Scientist: The target is the cell shape determination protein CcmA: MFSSKKKSGQRNGYTIDTLIGPDVVIRGDLVFSGGLYVEGRIEGTVQAAEGKPASLVLAEGGTIEGQIRVPVVVINGKVSGDVHASERVELAQQARVEGDVHYAVVEMNAGAQLTGRLVHAQPQAQRALPAPDPERGQEQGKERGKDREKGAAKAELAAAEA

Our starting design is a 66-residue minibinder: SPPFHMYMIPIPNVDMEIEMNKKSVEIVVIFKDGKASKEELRIVEEYIREFREAFGAGREFRVRIQ

Modelled complex:
Amino acid sequence: MFSSKKKSGQRNGYTIDTLIGPDVVIRGDLVFSGGLYVEGRIEGTVQAAEGKPASLVLAEGGTIEGQIRVPVVVINGKVSGDVHASERVELAQQARVEGDVHYAVVEMNAGAQLTGRLVHAQPQAQRALPAPDPERGQEQGKERGKDREKGAAKAELAAAEA
Amino acid sequence: SPPFHMYMIPIPNVDMEIEMNKKSVEIVVIFKDGKASKEELRIVEEYIREFREAFGAGREFRVRIQ
């Protein structure tokens, strides 16, 4: 018999395989699979192991400074850096993100704070790891918006502008 | 407040980038073909309205077409 609410008690419902407690500070890169729950501080890249399921839940008191490259990301705490979530990102009410968020599916709670950009990642063209390829789409910024000079769109969106 | 399920439905002709901070939201809409159909405009307008409702209060809100 399953409960009417998920056993996790949280809206994310993710299993936790690895816990980083509130007094832990990690300086360096972290590679993991399965469910990672972070209450402490990470300064570096948090990356899912290639080819394995992974989810990251950043608790309200947790902080990550650096890059996040994880298929499923739930943010309740503070992130300073870019997030690349190839499947889903959730910004909870207490979330504070300074940086760009690349998502396939995004869920945002009213109250979440973002200083940066929300950019839709192409699902079939997603890249999970930072290859040594010098043409990282968004890092130089040269690819993502330079085709816009052809925007002679007659759709002023005047009805939506305030 | 209850969470909003905001997700982008793929629109091949349309890119949208949303930049926000404590003071402002700026949405940049890019029509890859250089123009937009009536249906594409309607869909984009609806997304913008939903975003403003959820995150626009207390912020300057700008929409721009590239």

How does it sit on the target?

Colleague: The predictions cannot place it reliably, so it has no dependable contacts to describe. All structures and binding outcomes here are computed, not measured. We compare each variant with the reference, meaning the best design so far, beginning with this one.

Scientist: Take F31W, in the binder's third strand. Is predicted binding stronger or weaker?

Colleague: Neither; about equal. One aromatic side chain replaces another, and the binder's placement remains uncertain. We keep F31.

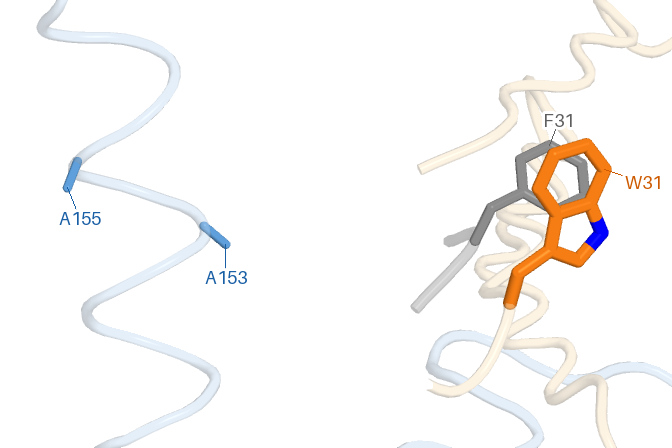
F31W is shown with the old side chain in gray, the new one in orange, and target A153 and A155 in blue. Dashes in these pictures mark polar contacts in a single prediction; a bond that most other predictions lack is treated as absent in the text.

Scientist: Is it a worse binder after F55K, in its helix?

Colleague: Yes, it is predicted to bind worse. A hydrophobic ring gives way to a flexible, positively charged chain. Losing nonpolar surface may matter, but neither design has a reliable pose to confirm that.

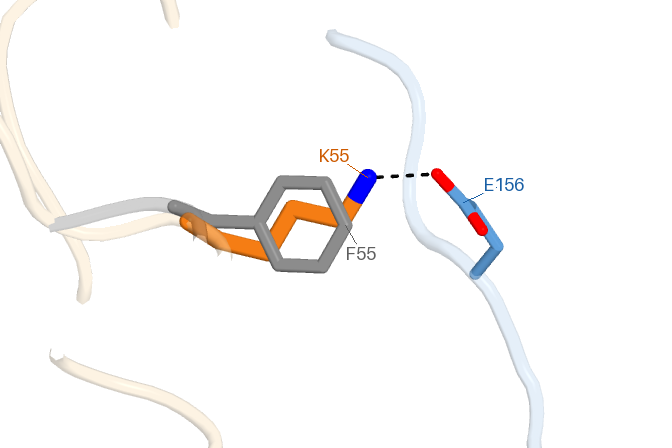
F55K is shown with target E156.

Scientist: Does F55W compromise binding?

Colleague: No, it is expected to match the reference. Placement is still unresolved, though the contrast with lysine suggests that this position prefers an aromatic or hydrophobic residue. F55 stays.

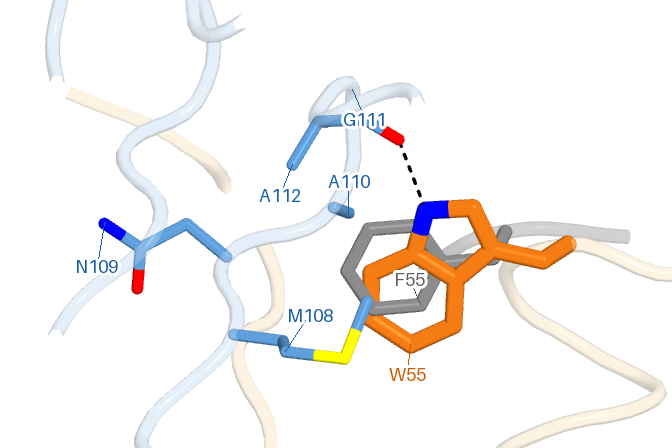
F55W is shown with target M108 through A112.

Scientist: With I18M in the second strand and R52L in the helix, does the binder hold on any differently?

Colleague: Yes, its predicted hold weakens. One mutation removes a branched residue that suits strands, and the other removes a positive charge. Without a trustworthy pose, contacts cannot tell us which matters.

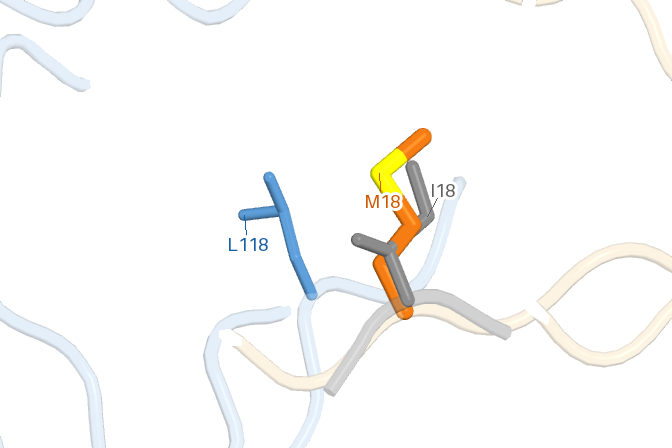
I18M is shown with target L118.

Scientist: Is F4M, in a loop near the binder's N terminus, worth pursuing?

Colleague: Not for binding, which is computed to be about unchanged. Methionine is more flexible than phenylalanine but still hydrophobic, and neither gives a settled pose. The starting design remains the reference.

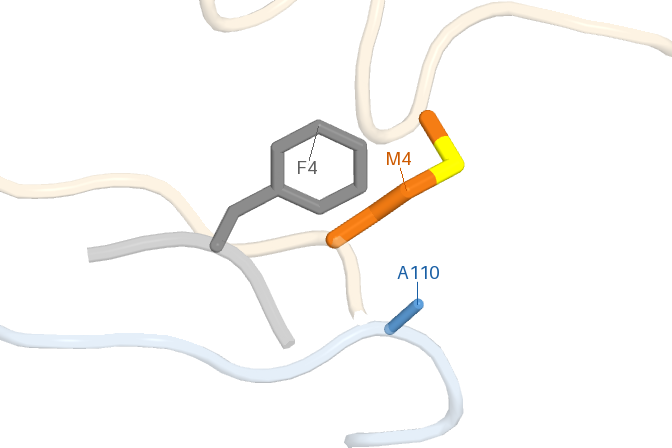
F4M is shown with target A110.

Scientist: What happens when the binder carries F4G together with Y7R, in its first strand?

Colleague: Predicted binding improves, and a credible pose emerges. Binder G4 makes a backbone hydrogen bond with target A110, while binder R7 lies against target E107 and forms a salt bridge. Glycine may let the loop approach closely, and arginine offers a complementary charge that tyrosine lacks. We cannot divide the credit, and both enter the new reference.

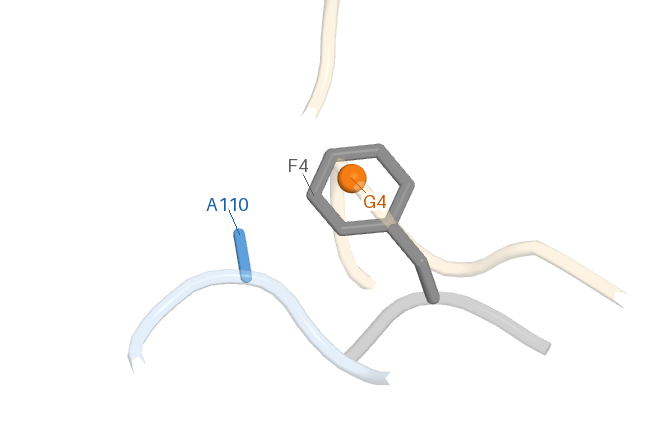
F4G is shown with target A110.

Scientist: Now R7Y with F55Q: stronger or weaker?

Colleague: Far weaker in the prediction, and the pose becomes uncertain again. In the reference, binder R7 pairs with target E107, and binder F55 rests against target M108, N109 and A110. Tyrosine cannot form that salt bridge, and polar glutamine is probably a poor substitute for the ring. Either loss could contribute.

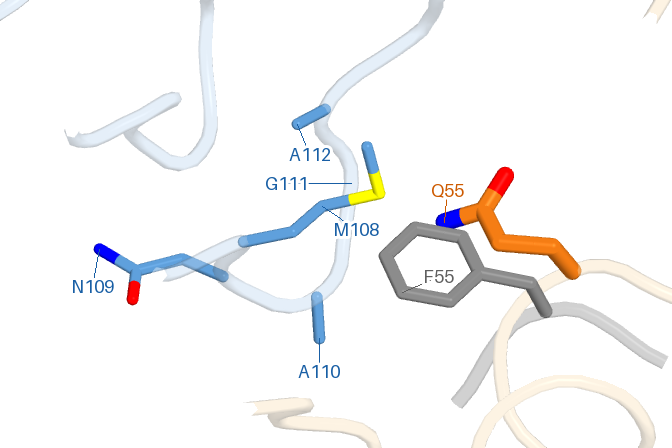
F55Q is shown with target M108 through A112.

Scientist: Is it a worse binder after G4F and the first-strand mutation M8E?

Colleague: Yes, modelled binding is worse. Binder F4 only grazes target M108 through A110, without glycine's hydrogen bond. Binder M8 packs against target Y103 and V106 and bonds to the V106 backbone, whereas E8 finds no lasting contact. The binder shifts, also separating its M6 from target M108 and its F51 from target L118, and breaking its R7 salt bridge. A charge probably suits that nonpolar patch poorly, though the bulkier loop may share the blame.

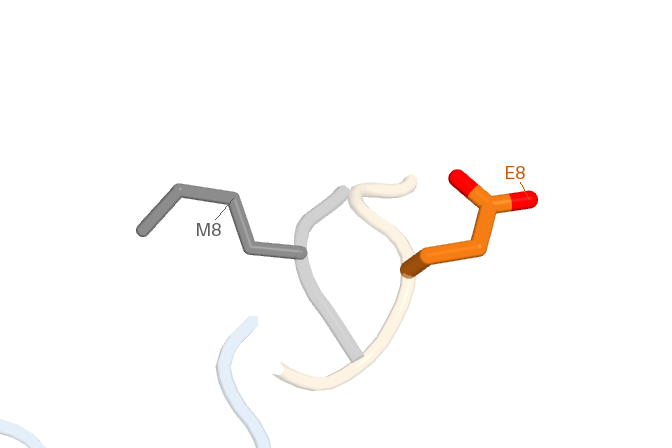
M8E is shown with no target residue close enough to draw.

Scientist: Does M6F, also in the first strand, compromise binding?

Colleague: No, it is a predicted improvement and becomes the reference. Both residues make the same backbone hydrogen bond with target M108. The pose moves, and binder F51 loses its packing against target L118. Phenylalanine may support the strand better, but the contacts do not explain the gain.

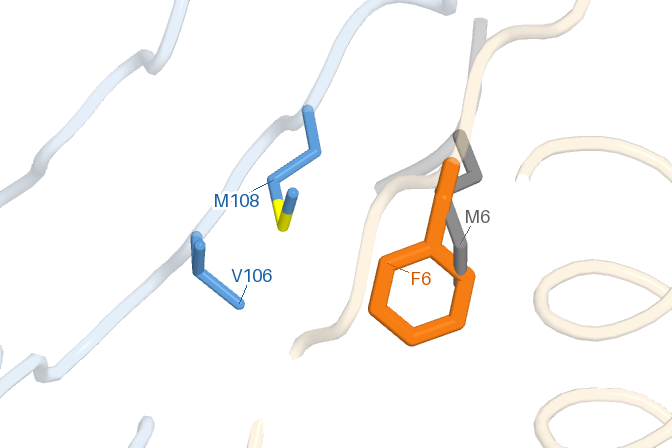
M6F is shown with target V106 and M108.

Scientist: If we swap in M8F, does the hold change?

Colleague: Not really; the expected hold is similar. In a shifted pose, binder F8 keeps the packing against target Y103 and the backbone bond to V106, but no longer packs against V106. Another large hydrophobic residue seems acceptable here. We retain M8.

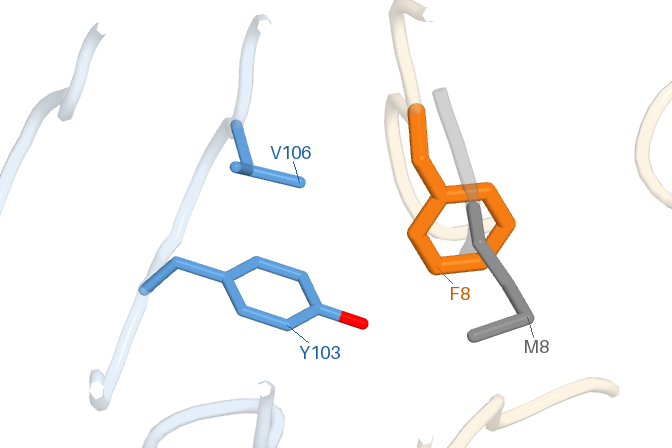
M8F is shown with target Y103 and V106.

Scientist: Is D15A, in the second strand, worth pursuing?

Colleague: Not for predicted binding, which stays level. Aspartate's hydrogen bond to target H120 gives way to a glancing contact. As the pose adjusts, binder M20 gains packing against target M108, while binder M8 and P10 lose theirs against target V106 and H120, respectively. The hydrogen bond appears dispensable or compensated for, and the reference stands.

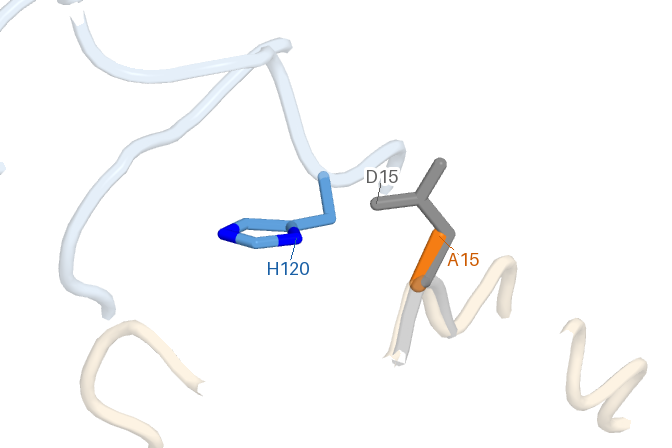
D15A is shown with target H120.

Scientist: What happens with F6V plus F51Q, in the helix?

Colleague: Binding is predicted to deteriorate sharply, and the binder can no longer be placed reliably. In the reference, both positions meet target M108, F6 through its backbone and F51 through packing. Replacing two rings with a small branched residue and a polar one may undermine that region, but their effects are not separated.

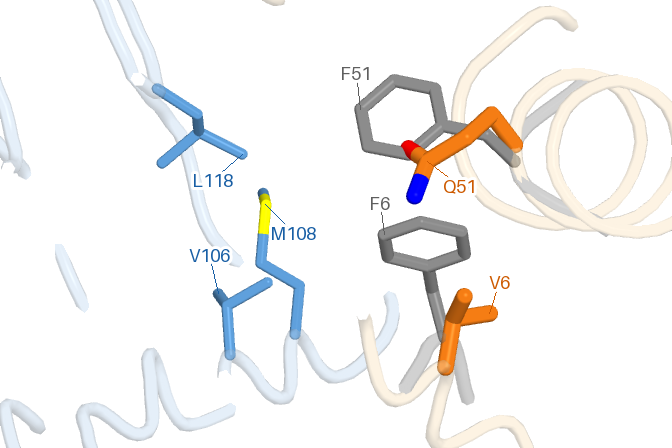
F6V and F51Q are shown with target V106, M108 and L118.

Scientist: Pick the word for I18W with the loop mutation S37R: stronger or weaker?

Colleague: Weaker, by prediction. Like isoleucine, binder W18 packs against target L118 and bonds to its backbone. Binder position 37 has no stable target contact either way. The pose shifts, and binder M20 also reaches L118, so these contacts offer no clear cause for the decline.

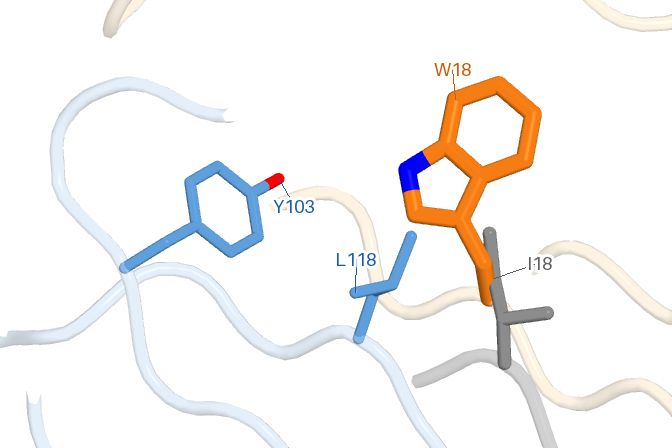
I18W is shown with target Y103 and L118.

Scientist: Is it a worse binder after N21S, in the second strand?

Colleague: No, it is modelled to bind about the same. Asparagine rests against target T115, while the shorter serine just brushes L114 and T115 in a shifted pose. That packing seems to contribute little. N21 stays.

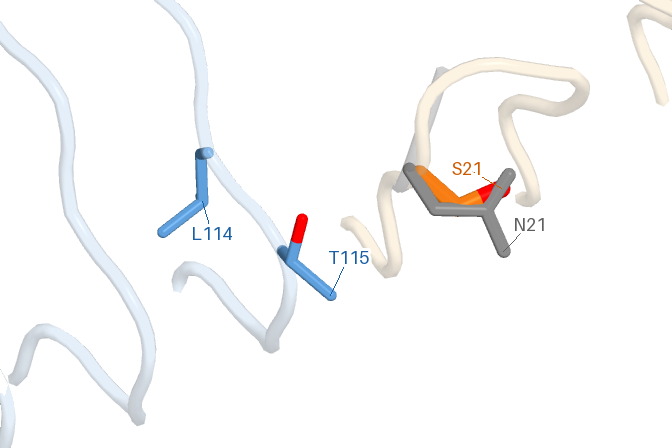
N21S is shown with target L114 and T115.

Scientist: Does F6W with F61N, in the fourth strand, compromise binding?

Colleague: Yes, predicted binding suffers. Binder W6 preserves the backbone bond with target M108 and gains packing against target V106, which binder M8 loses. Neither F61 nor N61 steadily contacts the target. Tryptophan might displace its neighbor, or asparagine might weaken the binder's own fold; this pair cannot distinguish those possibilities.

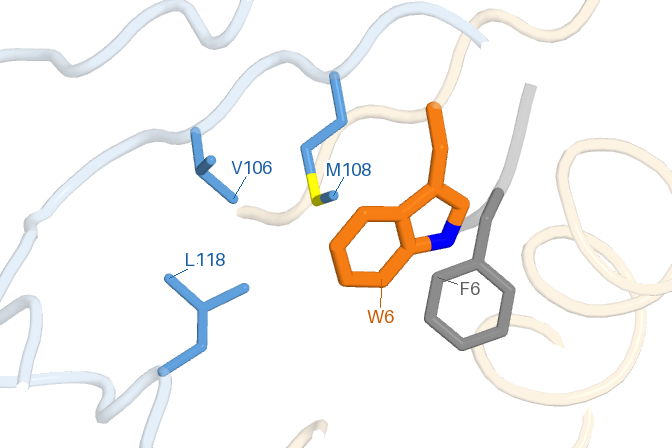
F6W is shown with target V106, M108 and L118.

Scientist: With F51L alone, does the binder hold on any differently?

Colleague: Yes, it is expected to lose some hold. Binder F51 packs against target M108, whereas L51 has no persistent partner. Binder M20 meets M108 as the pose shifts, apparently without making up the loss. Since leucine is hydrophobic too, the ring's reach or shape probably matters.

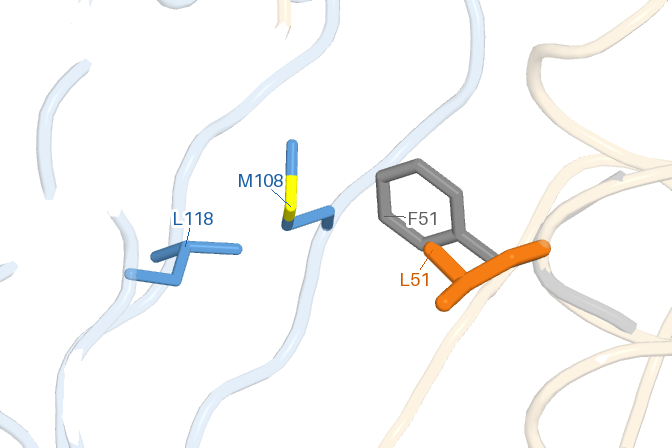
F51L is shown with target M108 and L118.

Scientist: Is A54V, in the helix, worth pursuing?

Colleague: Yes, it is predicted to bind far better and becomes the reference. Alanine scarcely reaches target A110, while valine packs against it in an adjusted pose. The extra methyl groups plausibly fill a gap beside that small nonpolar residue.

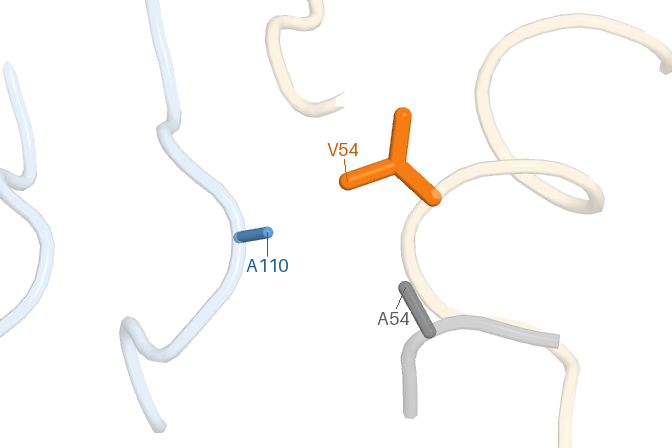
A54V is shown with target A110.

Scientist: What happens with S1G at the N terminus and H5K in the first strand?

Colleague: Predicted binding deteriorates. Binder position 1 makes no sustained contact in either form. Binder H5 lies against target E107 and hydrogen-bonds to N109; K5 touches both, but trades that bond for a salt bridge with E107. Binder M20 also gains packing against target M108. With binder R7 already paired to E107, another charge may be worth less than the hydrogen bond, though S1G could contribute.

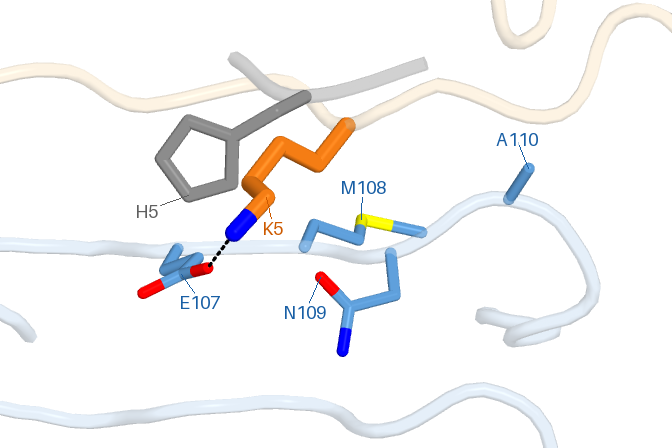
H5K is shown with target E107 through A110.

Scientist: Which design comes out best overall?

Colleague: The one carrying F4G, M6F, Y7R and A54V. It has a confidently modelled interface and is predicted to bind far better than the start: SPPGHFRMIPIPNVDMEIEMNKKSVEIVVIFKDGKASKEELRIVEEYIREFREVFGAGREFRVRIQ

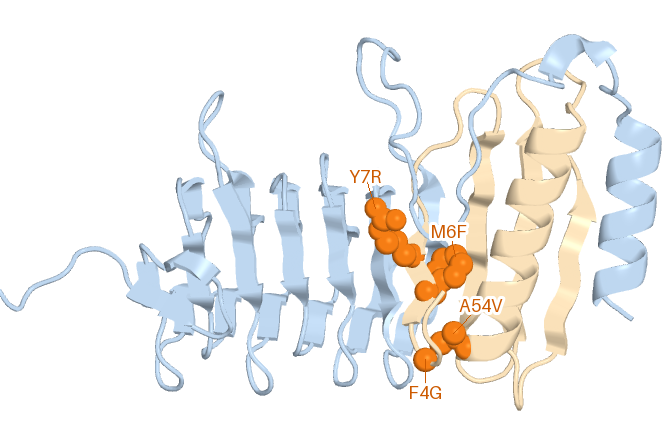
The final complex shows the target in pale blue and the binder in pale orange, with side chains that differ from the start as orange spheres.

Scientist: So what does this target want from a binder?

Colleague: The predictions favor backbone pairing supported by hydrophobic packing. Binder G4, F6 and M8 bond to the backbone of target A110, M108 and V106, respectively, while binder I18 and M20 pair with target L118 and G116. The favored combination has glycine at binder position 4, a hydrogen-bonding histidine at 5, phenylalanine at 6, and arginine at 7, which reaches target E107 and D133. Position 8 accepts methionine or phenylalanine.

On the binder's helix, they favor phenylalanine at 51 against target M108, valine at 54 against A110, and an aromatic residue at 55 across M108 to A110. Farther out, binder E17 and D33 form salt bridges with target R117 and R148, and binder I65 meets target A153, K154 and L157, although no variant tests those contacts.

Scientist: And what should a designer avoid?

Colleague: The predictions argue against leucine at binder position 51, alanine at 54 and lysine at 55. Glutamate at 8, glutamine at 51 or 55, and losing R7 also look unfavorable, with less certainty because each comes with another mutation. An added contact or salt bridge does not ensure better predicted binding, so weigh it against what the rest of the interface gives up.